Engineer: The binder covers a patch of strands and loops on Protein-PII uridylyltransferase from Oscillatoriophycideae.

The target sequence, possibly a single domain, is: MSTETYINHPNFGLLYRICLIADNQELFTTLYAQRLYFLVSNHPDGLQFQPITRNEARINVENRLRMLRRNRQMSEYQELMKVHQRNF

The starting 90-residue minibinder is: MKSVKELFNELKETDADDSVKIAKLLMQIREALKEDEKQGKKLERFEEHELPGGIYQIILYYKNGEVEEFELKSEEIMELVVVMLKRHLN

Computed backbone of the complex, before any changes:
């Protein structure tokens, strides 16, 4: 399980972690005025960066929040709620 | 493959809210710059300028003496272009 706060995008520099989406996929964002969102997947050839819309990013975070609440993972849920409120 | 000029023209006309297209265009511009390098057109440096009327200008200077100029309508997109160009030159 990755716990890295940020990763390096070849073109855009630092991406900051928002949350896990799937076993090998995490959501990251930039902090530039034009906010970009990426689904980052770990593949044998390296990291793959898929740009997604802000609305798609919000939906992914809300889905993760529902799963965390359903599974009673309340510490992680509360941390992600703060991230959700700050970003969306 | 689209040229650097064609891609910047597409970027200029891209809605600032279309963040996915913006990201894809910027990645394509960098790939086009790499292809130009293989063909002897290596980027040496760039300049950024703010012009009257909310116009933002990027000027690319190539080692072969060529110069290309592009305009953008958004400071926020300009910031991303500058980030990408700086990383390309490093």
């Amino acid at each position: 399980m990755s716990t890295e706060t940020y990763i390096n995008h070849p073109n855009f520099g630092l991406l900051y972690r928002i949350c896990l989406i799937a076993d090998n996929q995490e959501l990251f964002t930039t902090l530039y005025a034009q906010r970009l969102y990426f689904l980052v997947s770990n593949h044998p050839d390296g990291l793959q960066f898929q740009p997604i819309t802000r609305n798609e990013a919000r939906i992914n975070v809300e889905n993760r929040l529902r799963m965390l609440r359903r599974n009673r993972q309340m510490s992680e849920y509360q941390e992600l709620m703060k991230v959700h409120q700050r970003n969306f | 493959m689209k040229s650097v000029k064609e891609l910047f023209n597409e970027l200029k006309e891209t809605d600032a809210d279309d963040s996915v297209k913006i990201a894809k265009l910027l990645m394509q511009i960098r790939e086009a710059l790499k292809e130009d390098e293989k063909q002897g057109k290596k980027l040496e440096r760039f300049e950024e300028h703010e012009l009257p009327g909310g116009i933002y200008q990027i000027i690319l200077y190539y080692k072969n003496g060529e110069v290309e100029e592009f305009e953008l309508k958004s400071e926020e997109i300009m910031e991303l272009v500058v980030v990408m160009l700086k990383r390309h030159l490093n």

How do they meet?

Analyst: The target offers a hydrophobic surface of Phe12, Tyr32, Leu36 and Pro51, alongside polar Asn11 and Gln34. The binder lays helices 2 and 3 across it. Every structure and binding outcome here is a computer prediction, with nothing measured.

Engineer: On binder helix 3, Val83 touches target Phe12 and Tyr32. Binder Arg87 hydrogen-bonds to target Asn8 and the backbone of His9 and Pro10, and lies against Asn11 through Gly13. Rate Val83Phe with Arg87Asn as positive, negative or null for affinity.

Analyst: Strongly negative, by prediction, with no reliable bound arrangement. Phenylalanine may be too bulky beside two target rings, though the replacements aren't tested separately. The starting design remains the parent sequence.

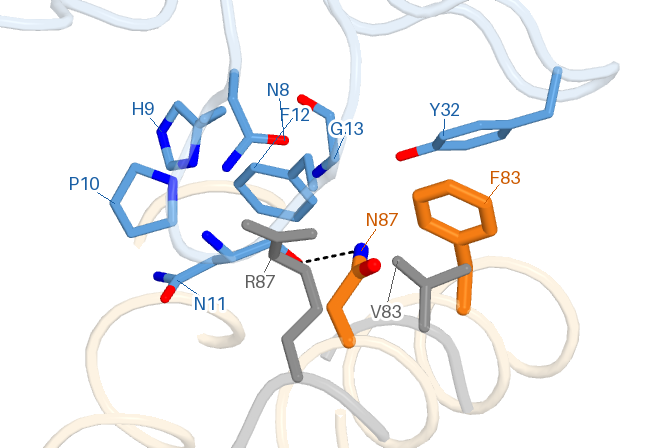
Arg87Asn and Val83Phe are shown with target Asn8 through Gly13 and Tyr32, with old side chains gray, new ones orange and target residues blue. These views use one predicted model apiece and draw its polar contacts as dashes; a bond that most other predictions lack is treated as absent in the text.

Engineer: On binder helix 2, Lys21 has no stable contact and Lys24 rests on target Pro51. On helix 3, Met84 grazes target Asn11. In what direction would Lys21Arg, Lys24Asn and Met84Leu move binding?

Analyst: Upward, in the prediction, and all three enter the parent sequence. Arg21 finds no steady partner, Asn24 only brushes target Pro51, and Leu84 settles against target Asn11. Leucine's closer fit may help, but the credit stays with the group.

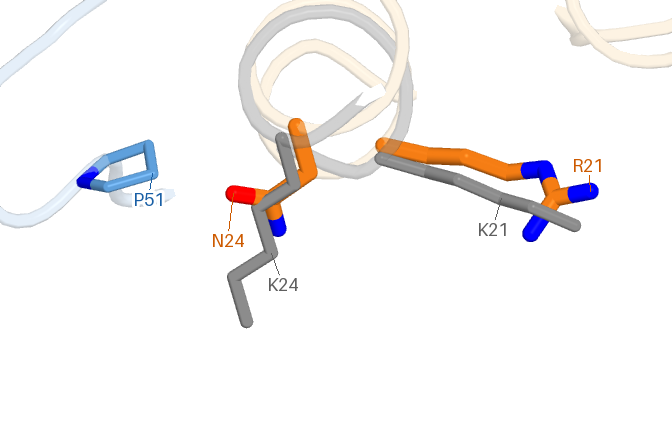
Lys24Asn and Lys21Arg are shown with target Pro51.

Engineer: Binder Arg30, on helix 2, leans on target Asn11 and hydrogen-bonds to it, while the binder's terminal Asn90 has no lasting contact. Does the Arg30Gly, Asn90Gln variant still hold on as well?

Analyst: Yes, and it is predicted to hold even better, so both carry forward. Gly30 scarcely reaches target Asn11, and Gln90 stays free. The contacts don't explain the gain, since a hydrogen bond disappears.

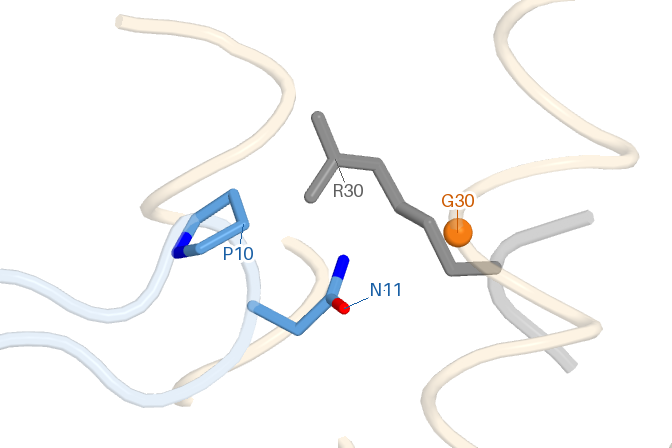
Arg30Gly is shown with target Pro10 and Asn11.

Engineer: Binder Leu26, on helix 2, touches target Phe12, and Leu80, on helix 3, meets target Tyr32, Gln34 and Leu36. What is the expected affinity change for Leu26Asp with Leu80Trp?

Analyst: A large decrease, with no dependable placement of the binder, so neither is kept. Aspartate would put a charge against an aromatic ring, and tryptophan may overfill the space that leucine occupies. Either could be enough.

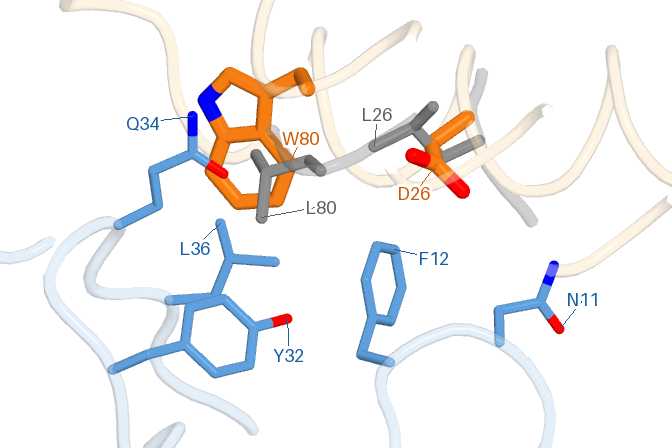
Leu80Trp and Leu26Asp are shown with target Asn11, Phe12, Tyr32, Gln34 and Leu36.

Engineer: Binder Glu79, on helix 3, currently lacks a steady contact, while Arg87 hydrogen-bonds to target Asn8 and touches Gly13. I need a binder at least as good as the parent sequence. Does Glu79Arg with Arg87Asn clear that bar?

Analyst: Yes, it is predicted to surpass it, and both join the parent sequence. Arg79 lies against target Gln34, and Asn87 against target Asn11. Arginine's longer reach may help. Arg87Asn is evidently acceptable in this setting, which casts more suspicion on Val83Phe in the first variant.

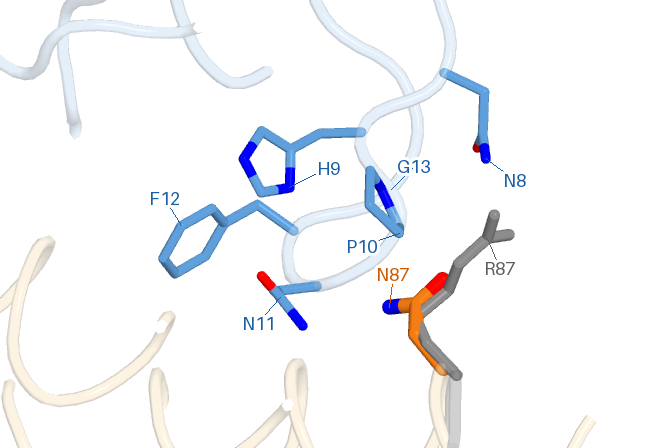
Arg87Asn is shown with target Asn8 through Gly13.

Engineer: On binder helix 3, Glu76 touches target Gln34 and Leu84 touches target Asn11. So if I introduce Glu76Lys and Leu84Met, does binding go down?

Analyst: No, predicted binding holds about steady, and the parent sequence stays. Lys76 still meets target Gln34, Met84 only skims target Asn11, and binder Ala23 gains contact with target Phe12. Glutamine is neutral, which may be why either charge is tolerated beside it.

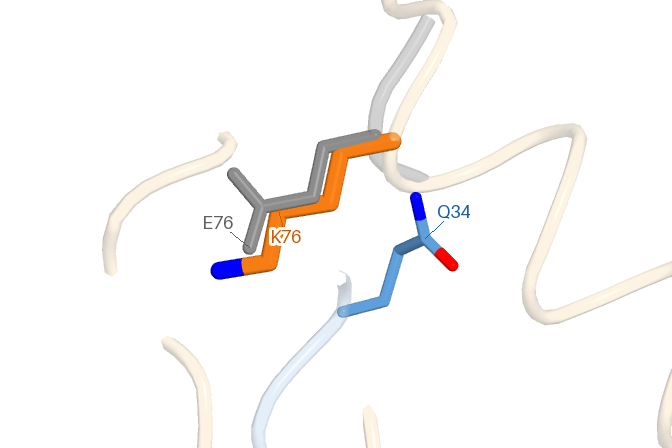
Glu76Lys is shown with target Gln34.

Engineer: Binder Leu80 sits against target Gln34 and Leu36, Val83 against target Phe12 and Tyr32, and Asn87 against target Asn11. Are Leu80Lys, Val83Thr and Asn87Phe together positive, negative or null for affinity?

Analyst: Negative, by a wide computed margin. Lys80 keeps only target Gln34 and Thr83 only target Tyr32, while Phe87 spreads over target Asn11 through Gly13. The more polar side chains at 80 and 83 probably sacrifice hydrophobic packing that the new ring cannot replace.

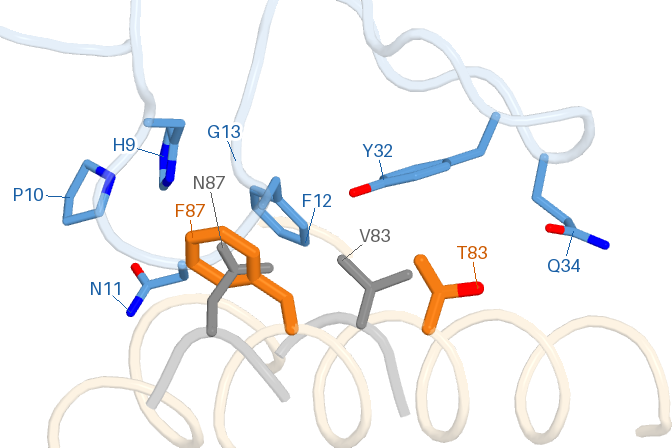
Asn87Phe and Val83Thr are shown with target His9 through Gly13, Tyr32 and Gln34.

Engineer: Binder Leu84 and Asn87 both rest on target Asn11. Which way, if any, would Leu84Val with Asn87Val move binding?

Analyst: Modelled binding stays roughly put, and neither is adopted. Val84 shifts to target Phe12, Val87 touches target Asn11 and Phe12, and binder Glu31 gains a hydrogen bond to that asparagine. Compact nonpolar side chains seem acceptable here, though added contacts need not bring a gain.

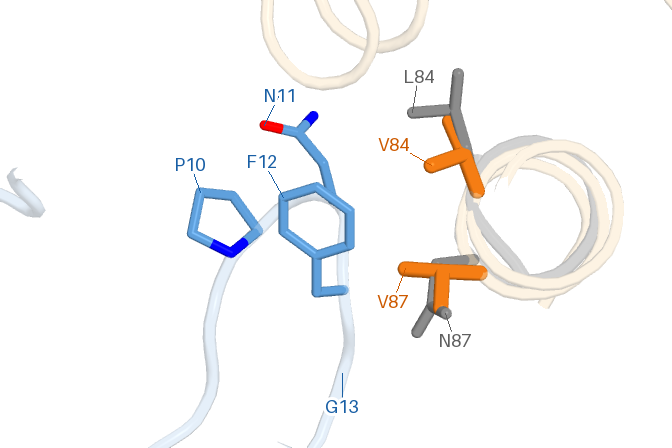
Asn87Val and Leu84Val are shown with target Pro10 through Gly13.

Engineer: Binder Arg79 contacts target Gln34, and Leu84 contacts target Asn11. Does the Arg79Glu, Leu84Tyr variant hold the target as well as before?

Analyst: No, it is expected to hold far less well. Glu79 hydrogen-bonds to target Gln34, and Tyr84 to target Asn11 while also touching Phe12. But binder Ala23 loses target Leu36, and binder Val83 loses target Phe12. The large ring may displace hydrophobic packing worth more than the new bonds.

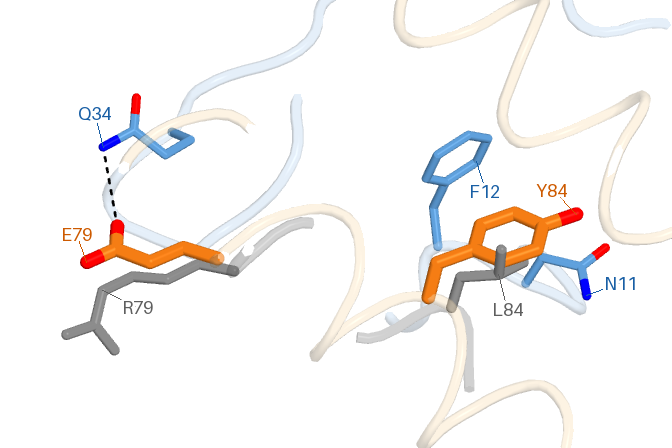
Leu84Tyr and Arg79Glu are shown with target Asn11, Phe12 and Gln34.

Engineer: With binder Glu76 against target Gln34 and Leu84 against target Asn11, what affinity change is expected from Glu76Asp plus Leu84Gln?

Analyst: A steep predicted decrease. Asp76 touches target Ala33 and Gln34, and Gln84 hydrogen-bonds to target Asn11. Binder Ala16 gains a backbone hydrogen bond to target Gln34, binder Met27 reaches target Pro51, and binder Ala23 trades target Leu36 for Phe38. Binder Arg79 and Asn87 lose their partners, which suggests the helices shift into a poorer fit.

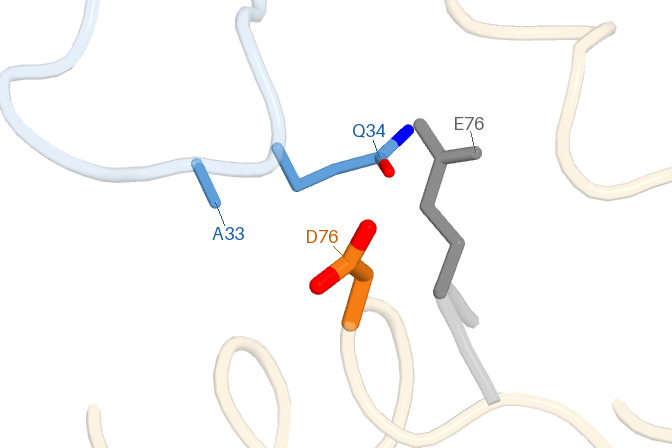
Glu76Asp is shown with target Ala33 and Gln34.

Engineer: Leu26 and Met27, on binder helix 2, both press against target Phe12. If I introduce Leu26Arg and Met27Lys, does binding go down?

Analyst: Yes, predicted binding drops sharply, and no credible complex emerges. Burying two positive charges by that ring probably costs too much in lost hydration. Both charge signs at binder position 26 now accompany large losses, though always alongside another replacement.

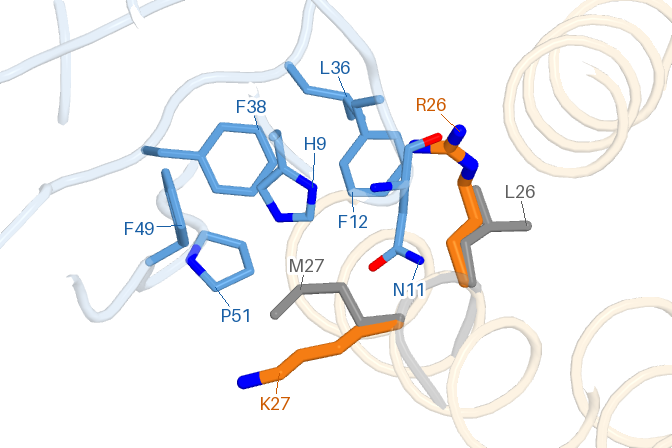
Met27Lys and Leu26Arg, laid onto the earlier design's pose, are shown with target His9, Asn11, Phe12, Leu36, Phe38, Phe49 and Pro51.

Engineer: Binder Leu80 touches target Gln34 and Leu36, and Asn87 touches target Asn11. Does Leu80Ala with Asn87Asp at least match the parent sequence?

Analyst: No, it falls far short in the prediction, leaving the binder's position uncertain. Alanine may leave a gap over target Leu36, while aspartate may be costly to bury against the target loop.

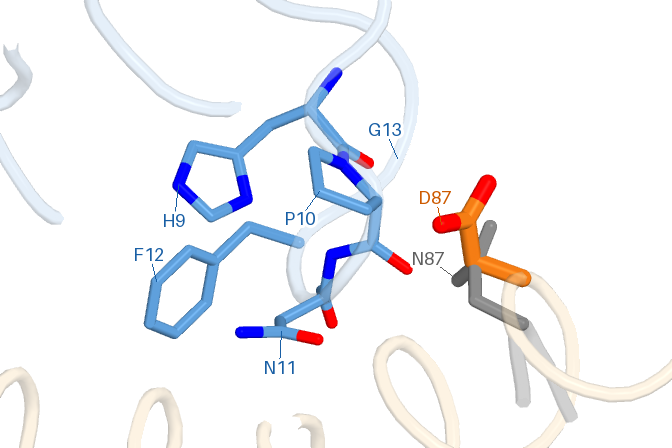
Asn87Asp is shown with target His9 through Gly13.

Engineer: Binder Asn24 brushes target Pro51, Met27 lies on target Phe12, and Leu84 on target Asn11. How do you rate Asn24Arg, Met27Ser and Leu84Phe for affinity?

Analyst: Very negative, as computed. Arg24 and Phe84 keep much the same contacts, but Ser27 leaves target Phe12 and hydrogen-bonds to Asn11. Binder Ala23 moves from target Leu36 to Phe12. A small polar side chain probably can't replace methionine's cover of the ring, although the other replacements may contribute.

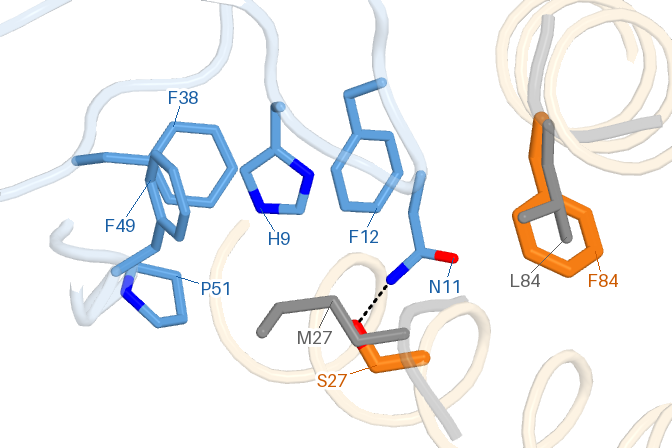
Met27Ser and Leu84Phe are shown with target His9, Asn11, Phe12, Phe38, Phe49 and Pro51.

Engineer: Val20, on binder helix 2, nestles against target Pro51, Ile52 and Thr53, and binder Arg79 meets target Gln34. In what direction would Val20Met with Arg79Leu move binding?

Analyst: Downward, by prediction. Both positions keep their partners, and binder Met27 adds target Pro51, so the contacts don't account for the decline.

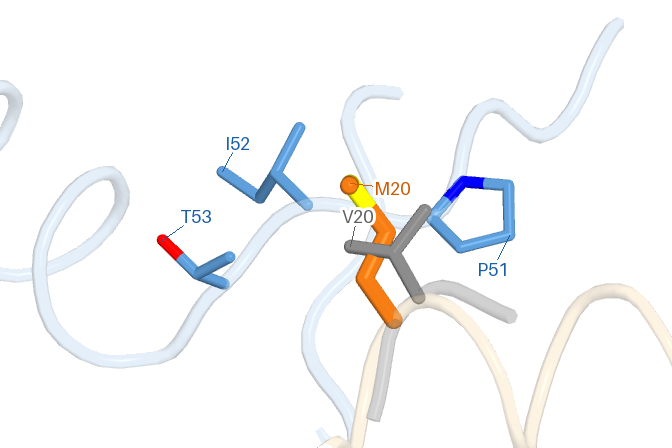
Val20Met is shown with target Pro51, Ile52 and Thr53.

Engineer: Starting again from binder Arg79 on target Gln34 and Asn87 on target Asn11, does the Arg79Leu, Asn87Asp variant hold on as well?

Analyst: No, its modelled hold is much weaker. Leu79 has no stable partner, and Asp87 hydrogen-bonds to the backbone of target Gly13. Binder Ala23 swaps target Leu36 for Phe38, and binder Met27 gains target Pro51. Both Asp87 variants fare badly, hinting that negative charge is unwelcome there, but neither isolates it.

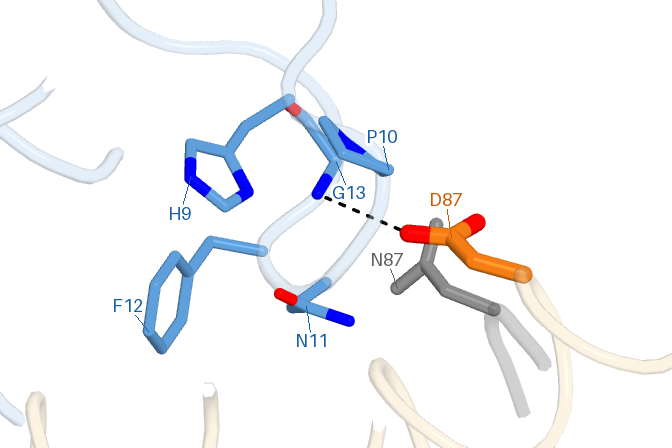
Asn87Asp is shown with target His9 through Gly13.

Engineer: Binder Leu84 and Asn87 share target Asn11 as a partner. What is the expected affinity change for Leu84Phe with Asn87Tyr?

Analyst: A decrease is expected. Phe84 retains target Asn11, and Tyr87 covers target Phe12 and Gly13. Meanwhile binder Glu76 loses target Gln34, and binder Val83 loses target Phe12. The two rings may prop helix 3 away from its usual seat.

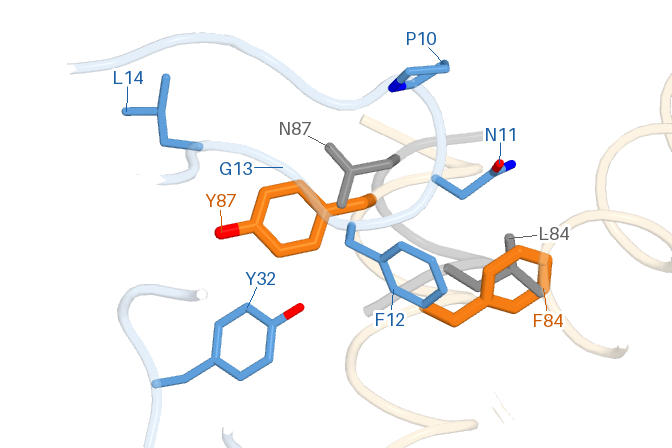
Asn87Tyr and Leu84Phe are shown with target Pro10 through Leu14 and Tyr32.

Engineer: Which design comes out best overall?

Analyst: The one carrying Lys21Arg, Lys24Asn, Arg30Gly, Glu79Arg, Met84Leu, Arg87Asn and Asn90Gln. It is predicted to bind far better than the start, with a confidently modelled interface.

Its sequence is: MKSVKELFNELKETDADDSVRIANLLMQIGEALKEDEKQGKKLERFEEHELPGGIYQIILYYKNGEVEEFELKSEEIMRLVVVLLKNHLQ

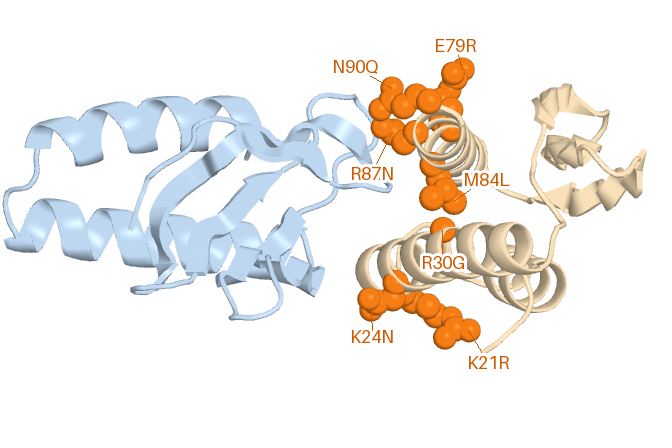
The whole final complex is shown with the target pale blue, the binder pale orange and side chains that differ from the start as orange spheres.

Engineer: What does this target want from a binder?

Analyst: The predictions favor nonaromatic, hydrophobic side chains at the heart of the interface. On binder helix 2, Val20 covers target Pro51 through Thr53, little Ala23 fits against target Leu36 and Pro51, and Leu26 and Met27 cover target Phe12. On helix 3, Leu80 meets target Gln34 and Leu36, and Val83 meets target Phe12 and Tyr32.

Beside target Gln34, they favor arginine at binder position 79 and accept glutamate or lysine at 76. Near target Asn11, they accept leucine, methionine or valine at 84, and asparagine or valine at 87.

They disfavor charged or polar residues in the hydrophobic center, large size changes at 80 or 83, rings at 84 or 87, and aspartate at 87. New hydrogen bonds don't rescue the variants in which binder Ala23 leaves target Leu36. Since every variant combines replacements, each single-position preference remains an inference.